Client: The target is the FliG C-terminal domain-containing protein from Paracoccaceae: MSAQDESFADGVRKAIFTFAHIHERLNPRDVPKVLREVPQNDLVTALAAALPVPDSDEGRSAEFLLANMSQRMAATLRDEVETRGKVKMKDAESAMAAVVASLRDLVDAGEISLVTDDDEE

The starting minibinder is: HSLSFEEKLRFLAARIRDYYRVLRDIMKKYGPDSPQSKQAFIFIIKKAKDEYESILRKHEEARRRQ

Modelled complex:
């Protein structure tokens, strides 16, 4: 694989960004910015799907988000998640996509930057 | 335990659909027979395979302890 092929492969890797990648790619200090843009129902639904599976990357991303918001907000969301109960996978997929879409909008607007292999920050 | 395994597989299936969307966009931009599209396909398939094997390996290790 040539150096140009590695550069293109890295571009593909960076373009692959899902809810599962949040805990590795989002700076903790930017979590509040993302949370302000995400509809709370979508956030609660995504968390309700992911939190029961803590050993998945989706679960790690859910705990990451909760760990990087105010304790009051986190407690509110955990209570809403408990009330929501089990979520259908189709609804979870849609909600997770909405969270990622809000995050991508902030990246496109230049308000946050995602952590990458080339990023020394 | 077995629910955790099945839920991880469902999450992986959802991730793979998103990877496929990325591949489709690349094929649209560069052409399906382009070096870029072939490279992206290989990368995405390997990524999906590695993720599946990780989930499976953890499941098989848990079964052996029973």
């Amino acid at each position: 694989m040539s150096a140009q092929d590695e550069s293109f492969a890295d571009g593909v890797r960076k373009a692959i960004f899902t809810f599962a990648h949040i805990h590795e790619r989002l700076n903790p200090r930017d979590v509040p910015k993302v949370l302000r843009e995400v509809p709370q129902n979508d956030l609660v639904t995504a968390l309700a799907a992911a939190l029961p599976v803590p050993d998945s990357d989706e679960g790690r991303s859910a705990e990451f988000l909760l760990a990087n918001m105010s304790q009051r907000m986190a407690a509110t969301l955990r209570d809403e998640v408990e009330t929501r109960g089990k979520v259908k996978m189709k609804d979870a997929e849609s909600a997770m996509a909405a969270v990622v879409a809000s995050l991508r909008d902030l990246v496109d607007a230049g308000e946050i930057s995602l952590v990458t292999d080339d990023d020394e920050e | 335990h077995s629910l955790s395994f099945e839920e991880k597989l469902r999450f992986l299936a959802a991730r793979i659909r998103d990877y496929y969307r990325v591949l489709r966009d690349i094929m649209k931009k560069y052409g399906p027979d382009s070096p870029q599209s072939k490279q992206a396909f290989i990368f995405i398939i390997k990524k999906a395979k590695d993720e599946y094997e990780s989930i499976l390996r953890k499941h098989e290790e848990a079964r052996r302890r029973q």

Consultant: All structures and binding changes here come from computed predictions, not measurements.

Client: What does glutamate in place of Phe43, in the binder's second helix, do to affinity?

Consultant: The starting design has no reliable pose, so Phe43's partners are unknown. Predicted affinity rises sharply, making this mutant the current lead. Glu43 rests against target Ala9 and Val12 and forms a salt bridge with Arg13, which probably helps anchor the helix.

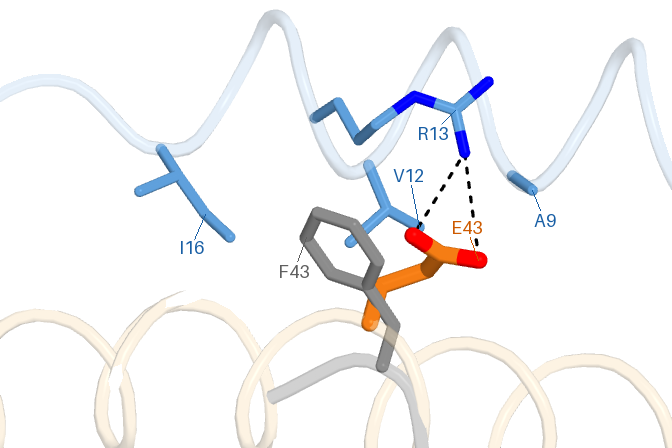
Glutamate (orange) in place of Phe43 (gray), with target Ala9, Val12, Arg13 and Ile16 (blue). In every panel, a dashed line is a polar contact in that particular model; a bond that most other predictions lack is treated as absent in the text.

Client: True or false: glutamate in place of first-helix Arg10, which touches target Met89, changes binding very little.

Consultant: False; predicted binding improves, and the mutation is kept. Glu10 still touches Met89, so contacts don't explain the gain. Arginine's length or positive charge may suit this spot poorly.

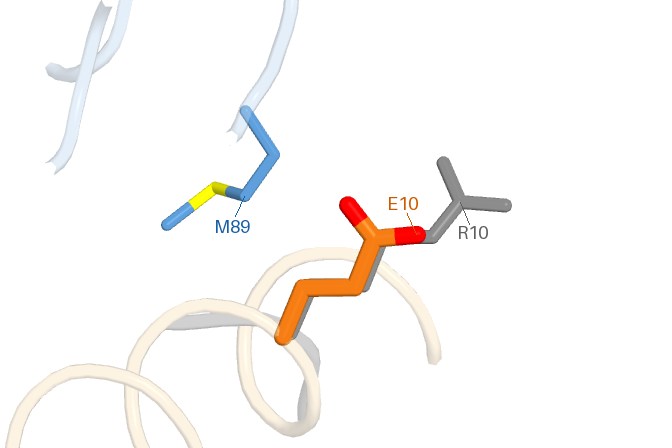
Glutamate in place of Arg10, beside target Met89.

Client: The binder's Phe11 nestles among target Val53, Ser56, Glu58, Met89 and Met96. Does tyrosine in its place impair binding?

Consultant: Yes, predicted binding suffers badly, and no dependable pose remains. The pocket may be unable to accommodate the added hydroxyl.

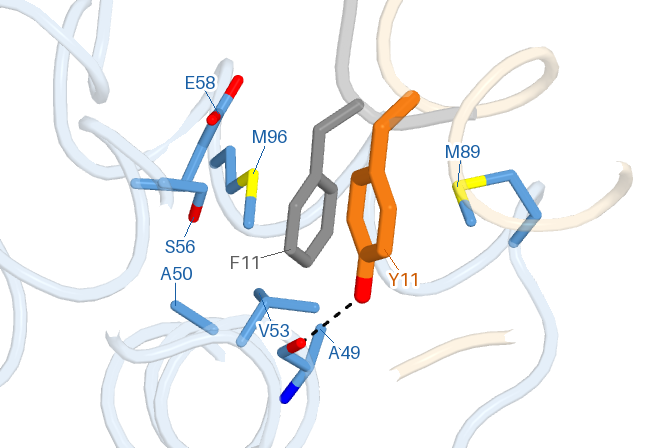
Tyrosine in place of Phe11, among target Val53, Met89 and Met96.

Client: What does tryptophan in place of Glu10, against target Met89, do to affinity?

Consultant: It lowers predicted affinity, so Glu10 stays. Trp10 reaches target Lys90 as well as Met89, and binder Val22 gains contact with target Ala15. Despite the added packing, a smaller polar side chain seems to suit this position better.

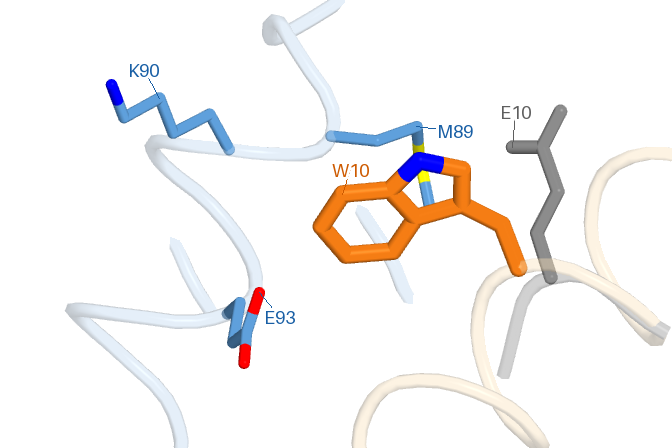
Tryptophan in place of Glu10, near target Met89, Lys90 and Glu93.

Client: First-helix Tyr19 lies against target Ile16, Thr18 and His21. True or false: glycine in its place makes little difference.

Consultant: False; modelled binding deteriorates greatly, and the pose becomes uncertain. Glycine removes the ring covering that patch, and its flexibility may also weaken the helix.

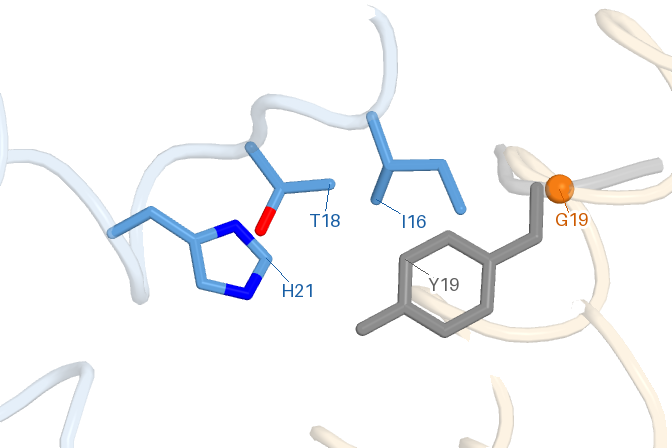
Glycine in place of Tyr19, overlaid on the current lead's pose with target Ile16, Thr18 and His21.

Client: Does isoleucine in place of second-helix Gln39, which touches target Phe8 and Ala9, impair binding?

Consultant: No, it improves predicted binding and joins the current lead. Ile39 keeps both contacts and adds target Asp5. A nonpolar side chain probably matches the phenyl ring and alanine better than an amide does.

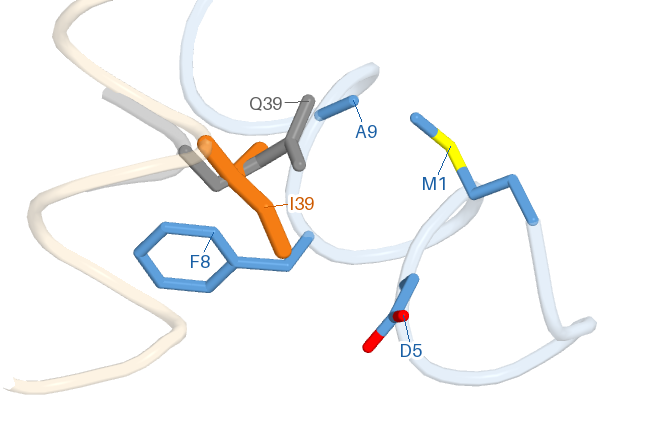
Isoleucine in place of Gln39, with target Asp5, Phe8 and Ala9.

Client: Further along that helix, Ile45 has no consistent target contact. What does methionine in its place do to affinity?

Consultant: Nothing meaningful; predicted affinity holds steady, and Ile45 stays. Methionine finds no lasting partner either, so this hydrophobic swap likely falls outside the interface.

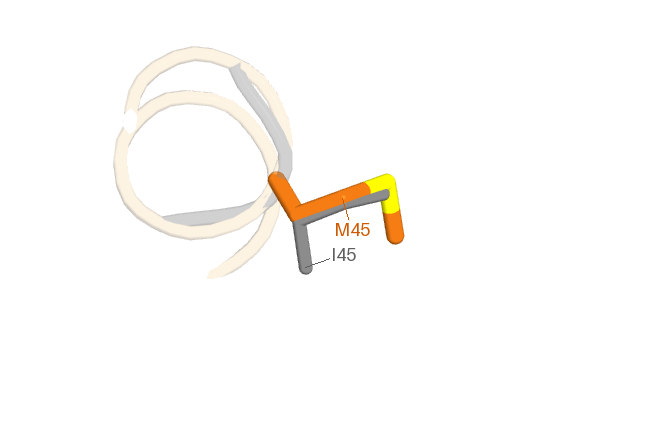
Methionine in place of Ile45, with no target residue close enough to draw.

Client: True or false: leucine in place of Phe11, in the target pocket around Val53, Ser56 and Met96, changes binding very little.

Consultant: False; computed binding falls steeply. Leucine retains the pocket contacts except Ser56, while binder Lys8 picks up target Val53 and binder Arg15 picks up target His21. Hydrophobicity alone seems insufficient without the broad, flat ring.

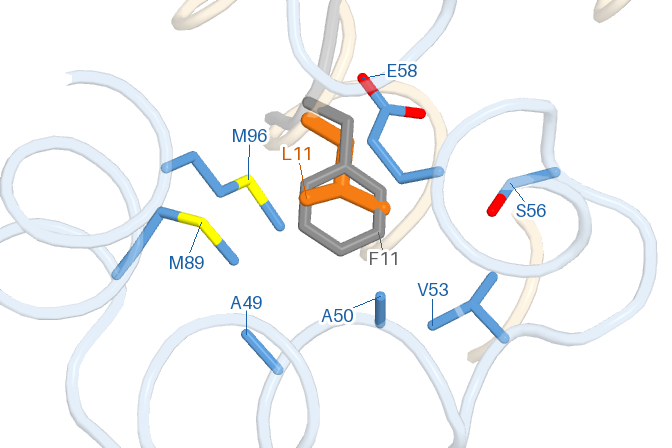
Leucine in place of Phe11, among target Val53, Ser56, Met89 and Met96.

Client: Does tyrosine in place of first-helix Val22, which only grazes target Ala15, impair binding?

Consultant: Yes, predicted binding is severely impaired, and the binder cannot be placed with confidence. There may be too little room for a large ring against the target's helix.

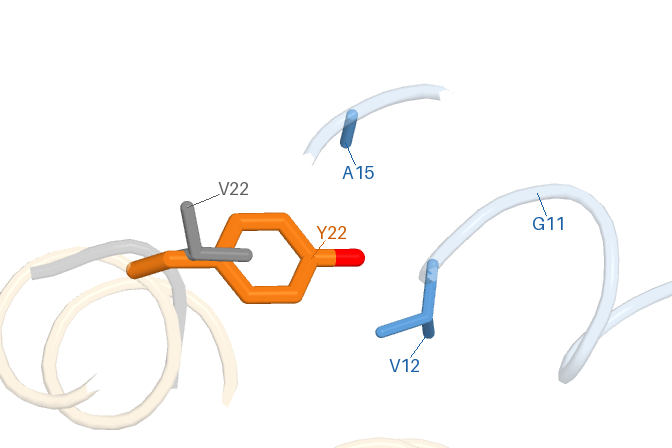
Tyrosine in place of Val22, overlaid on the current lead's pose with target Gly11, Val12 and Ala15.

Client: What does asparagine in place of Phe11, whose ring meets target Met89 and Met96, do to affinity?

Consultant: It lowers expected affinity drastically, leaving no trustworthy pose. A small polar amide is probably a poor partner for those methionines.

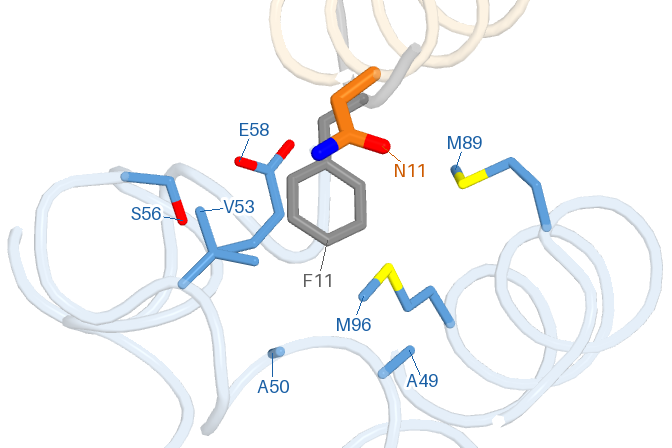
Asparagine in place of Phe11, overlaid on the current lead's pose with target Val53, Met89 and Met96.

Client: Second-helix Glu51 hydrogen-bonds to target His21. True or false: threonine in its place hardly changes binding.

Consultant: False; predicted binding is far weaker. Thr51 has no stable target contact. Binder Tyr19 and Lys47 also lose their packing against His21, and binder Arg15 loses target Thr18. A new salt bridge from binder Lys58 to target Asp57 doesn't compensate. Glutamate's longer reach may hold this whole region in position.

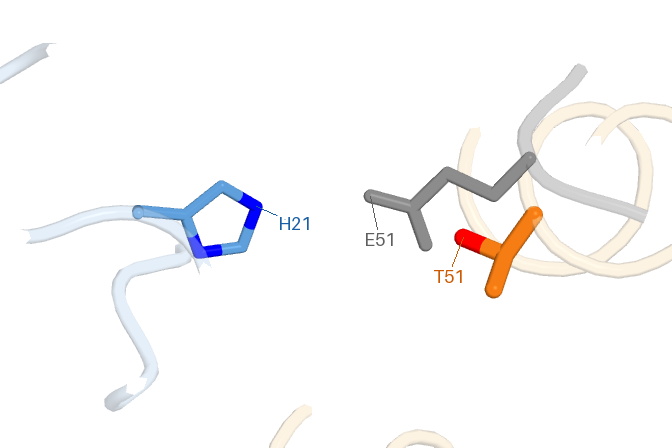
Threonine in place of Glu51, near target His21.

Client: Does aspartate in place of Phe11, which contacts target Glu58 alongside the nonpolar pocket residues, impair binding?

Consultant: Yes, heavily in the prediction, with no convincing pose. Burying a negative charge is likely costly, especially beside another carboxylate.

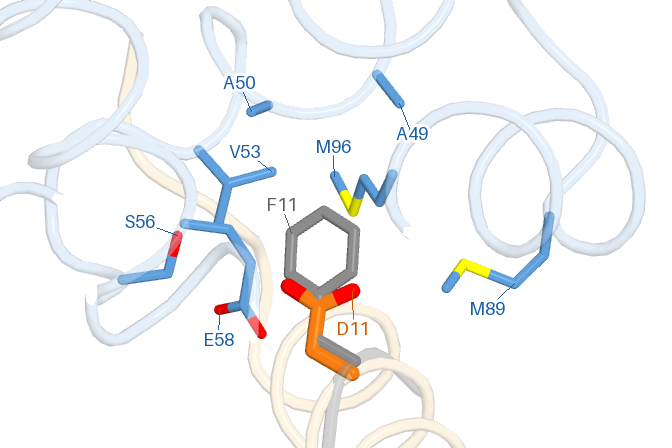
Aspartate in place of Phe11, overlaid on the current lead's pose with target Val53, Glu58 and Met96.

Client: What does glutamine in place of Glu10, next to target Met89, do to affinity?

Consultant: Predicted affinity is about the same, so the current lead keeps Glu10. Gln10 also touches Met89. Since a neutral residue of similar shape serves as well, the negative charge appears dispensable.

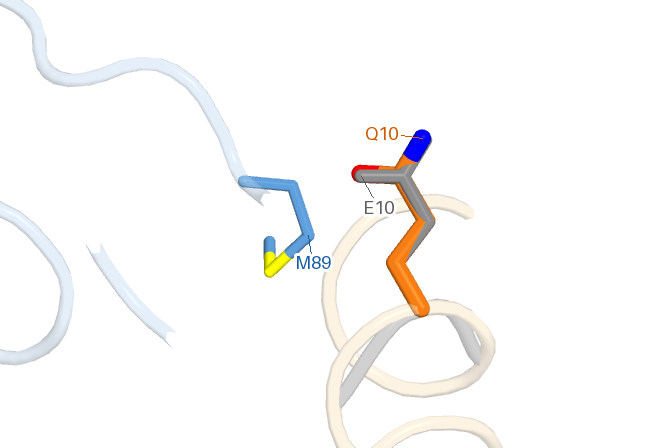
Glutamine in place of Glu10, beside target Met89.

Client: True or false: asparagine in place of first-helix Asp18, which rests on target Thr18, changes binding very little.

Consultant: False; modelled binding deteriorates sharply. Asn18 still rests on Thr18, so contacts leave the loss unexplained. The charge may matter here, perhaps through attraction to nearby target Arg104.

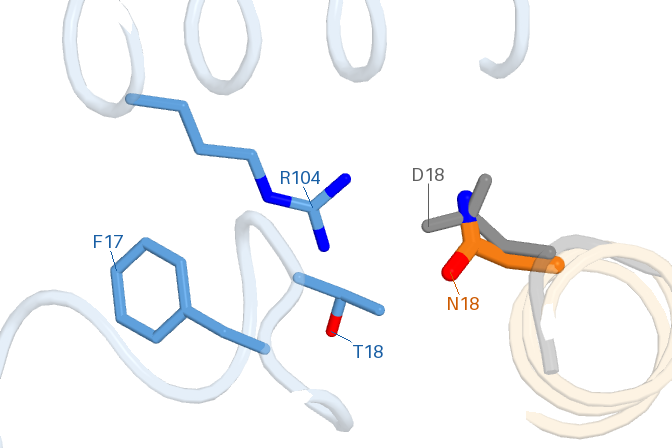
Asparagine in place of Asp18, with target Phe17, Thr18 and Arg104.

Client: Does histidine in place of Phe11, against target Val53 and the two methionines, impair binding?

Consultant: Yes, predicted binding is much poorer, and the pose is unresolved. Histidine is aromatic, but probably too small and polar for this pocket.

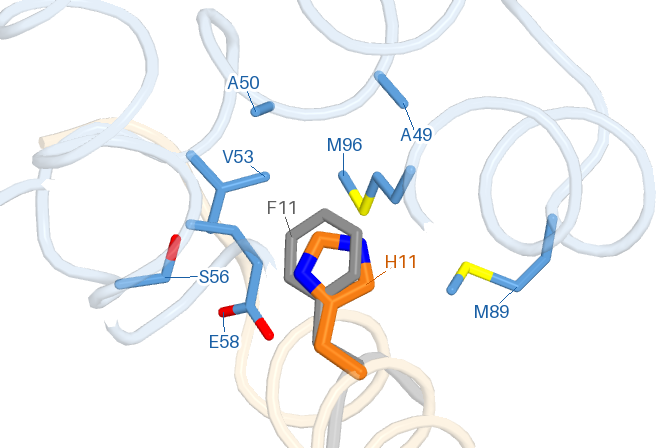
Histidine in place of Phe11, overlaid on the current lead's pose with target Val53, Met89 and Met96.

Client: What do isoleucine in place of Glu7, glutamine in place of Lys8 and valine in place of Ile26, all in the first helix, together do to affinity?

Consultant: Beforehand, Glu7 touches target Val53, Lys8 touches target Ser56 and forms a salt bridge with Asp55, and Ile26 meets target Phe8. The combination raises predicted affinity and becomes the current lead.

Ile7 and Val26 keep the same partners, while Gln8 hydrogen-bonds to Asp55 and still touches Ser56. Binder Lys58 gains a hydrogen bond to target Asp55's backbone, and binder Arg15 loses target Thr18. Isoleucine may suit nonpolar Val53 better, but no single mutation can take the credit.

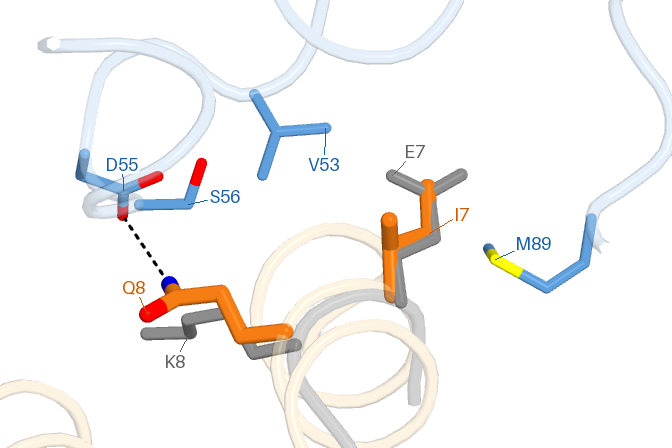
Isoleucine in place of Glu7 and glutamine in place of Lys8, with target Val53, Asp55 and Ser56.

Client: Which design is best overall?

Consultant: That mutant, carrying Ile7, Gln8, Glu10, Val26, Ile39 and Glu43. It has a confidently modelled interface and far better predicted binding than the start: HSLSFEIQLEFLAARIRDYYRVLRDVMKKYGPDSPQSKIAFIEIIKKAKDEYESILRKHEEARRRQ

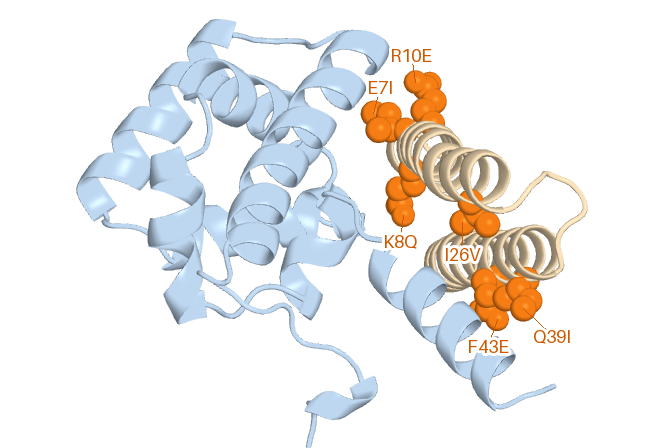
The final complex, with the target pale blue, the binder pale orange and side chains that differ from the start as orange spheres.

Client: What does this target want from a binder?

Consultant: On the binder's first helix, the predictions favor Phe11 in the target's Val53, Met89 and Met96 pocket, acidic Asp18 beside target Thr18, and Tyr19's ring against target Ile16 and His21. They prefer glutamate or glutamine at position 10 and a compact residue at 22. Ile7, Gln8 and Val26 are favored as a set.

On the second helix, they favor nonpolar Ile39 against target Phe8, Glu43 paired with target Arg13, and Glu51 reaching target His21.

They argue against replacing Phe11, even with close relatives, and against arginine or tryptophan at 10, asparagine at 18, glycine at 19, a bulky ring at 22 and a short side chain at 51.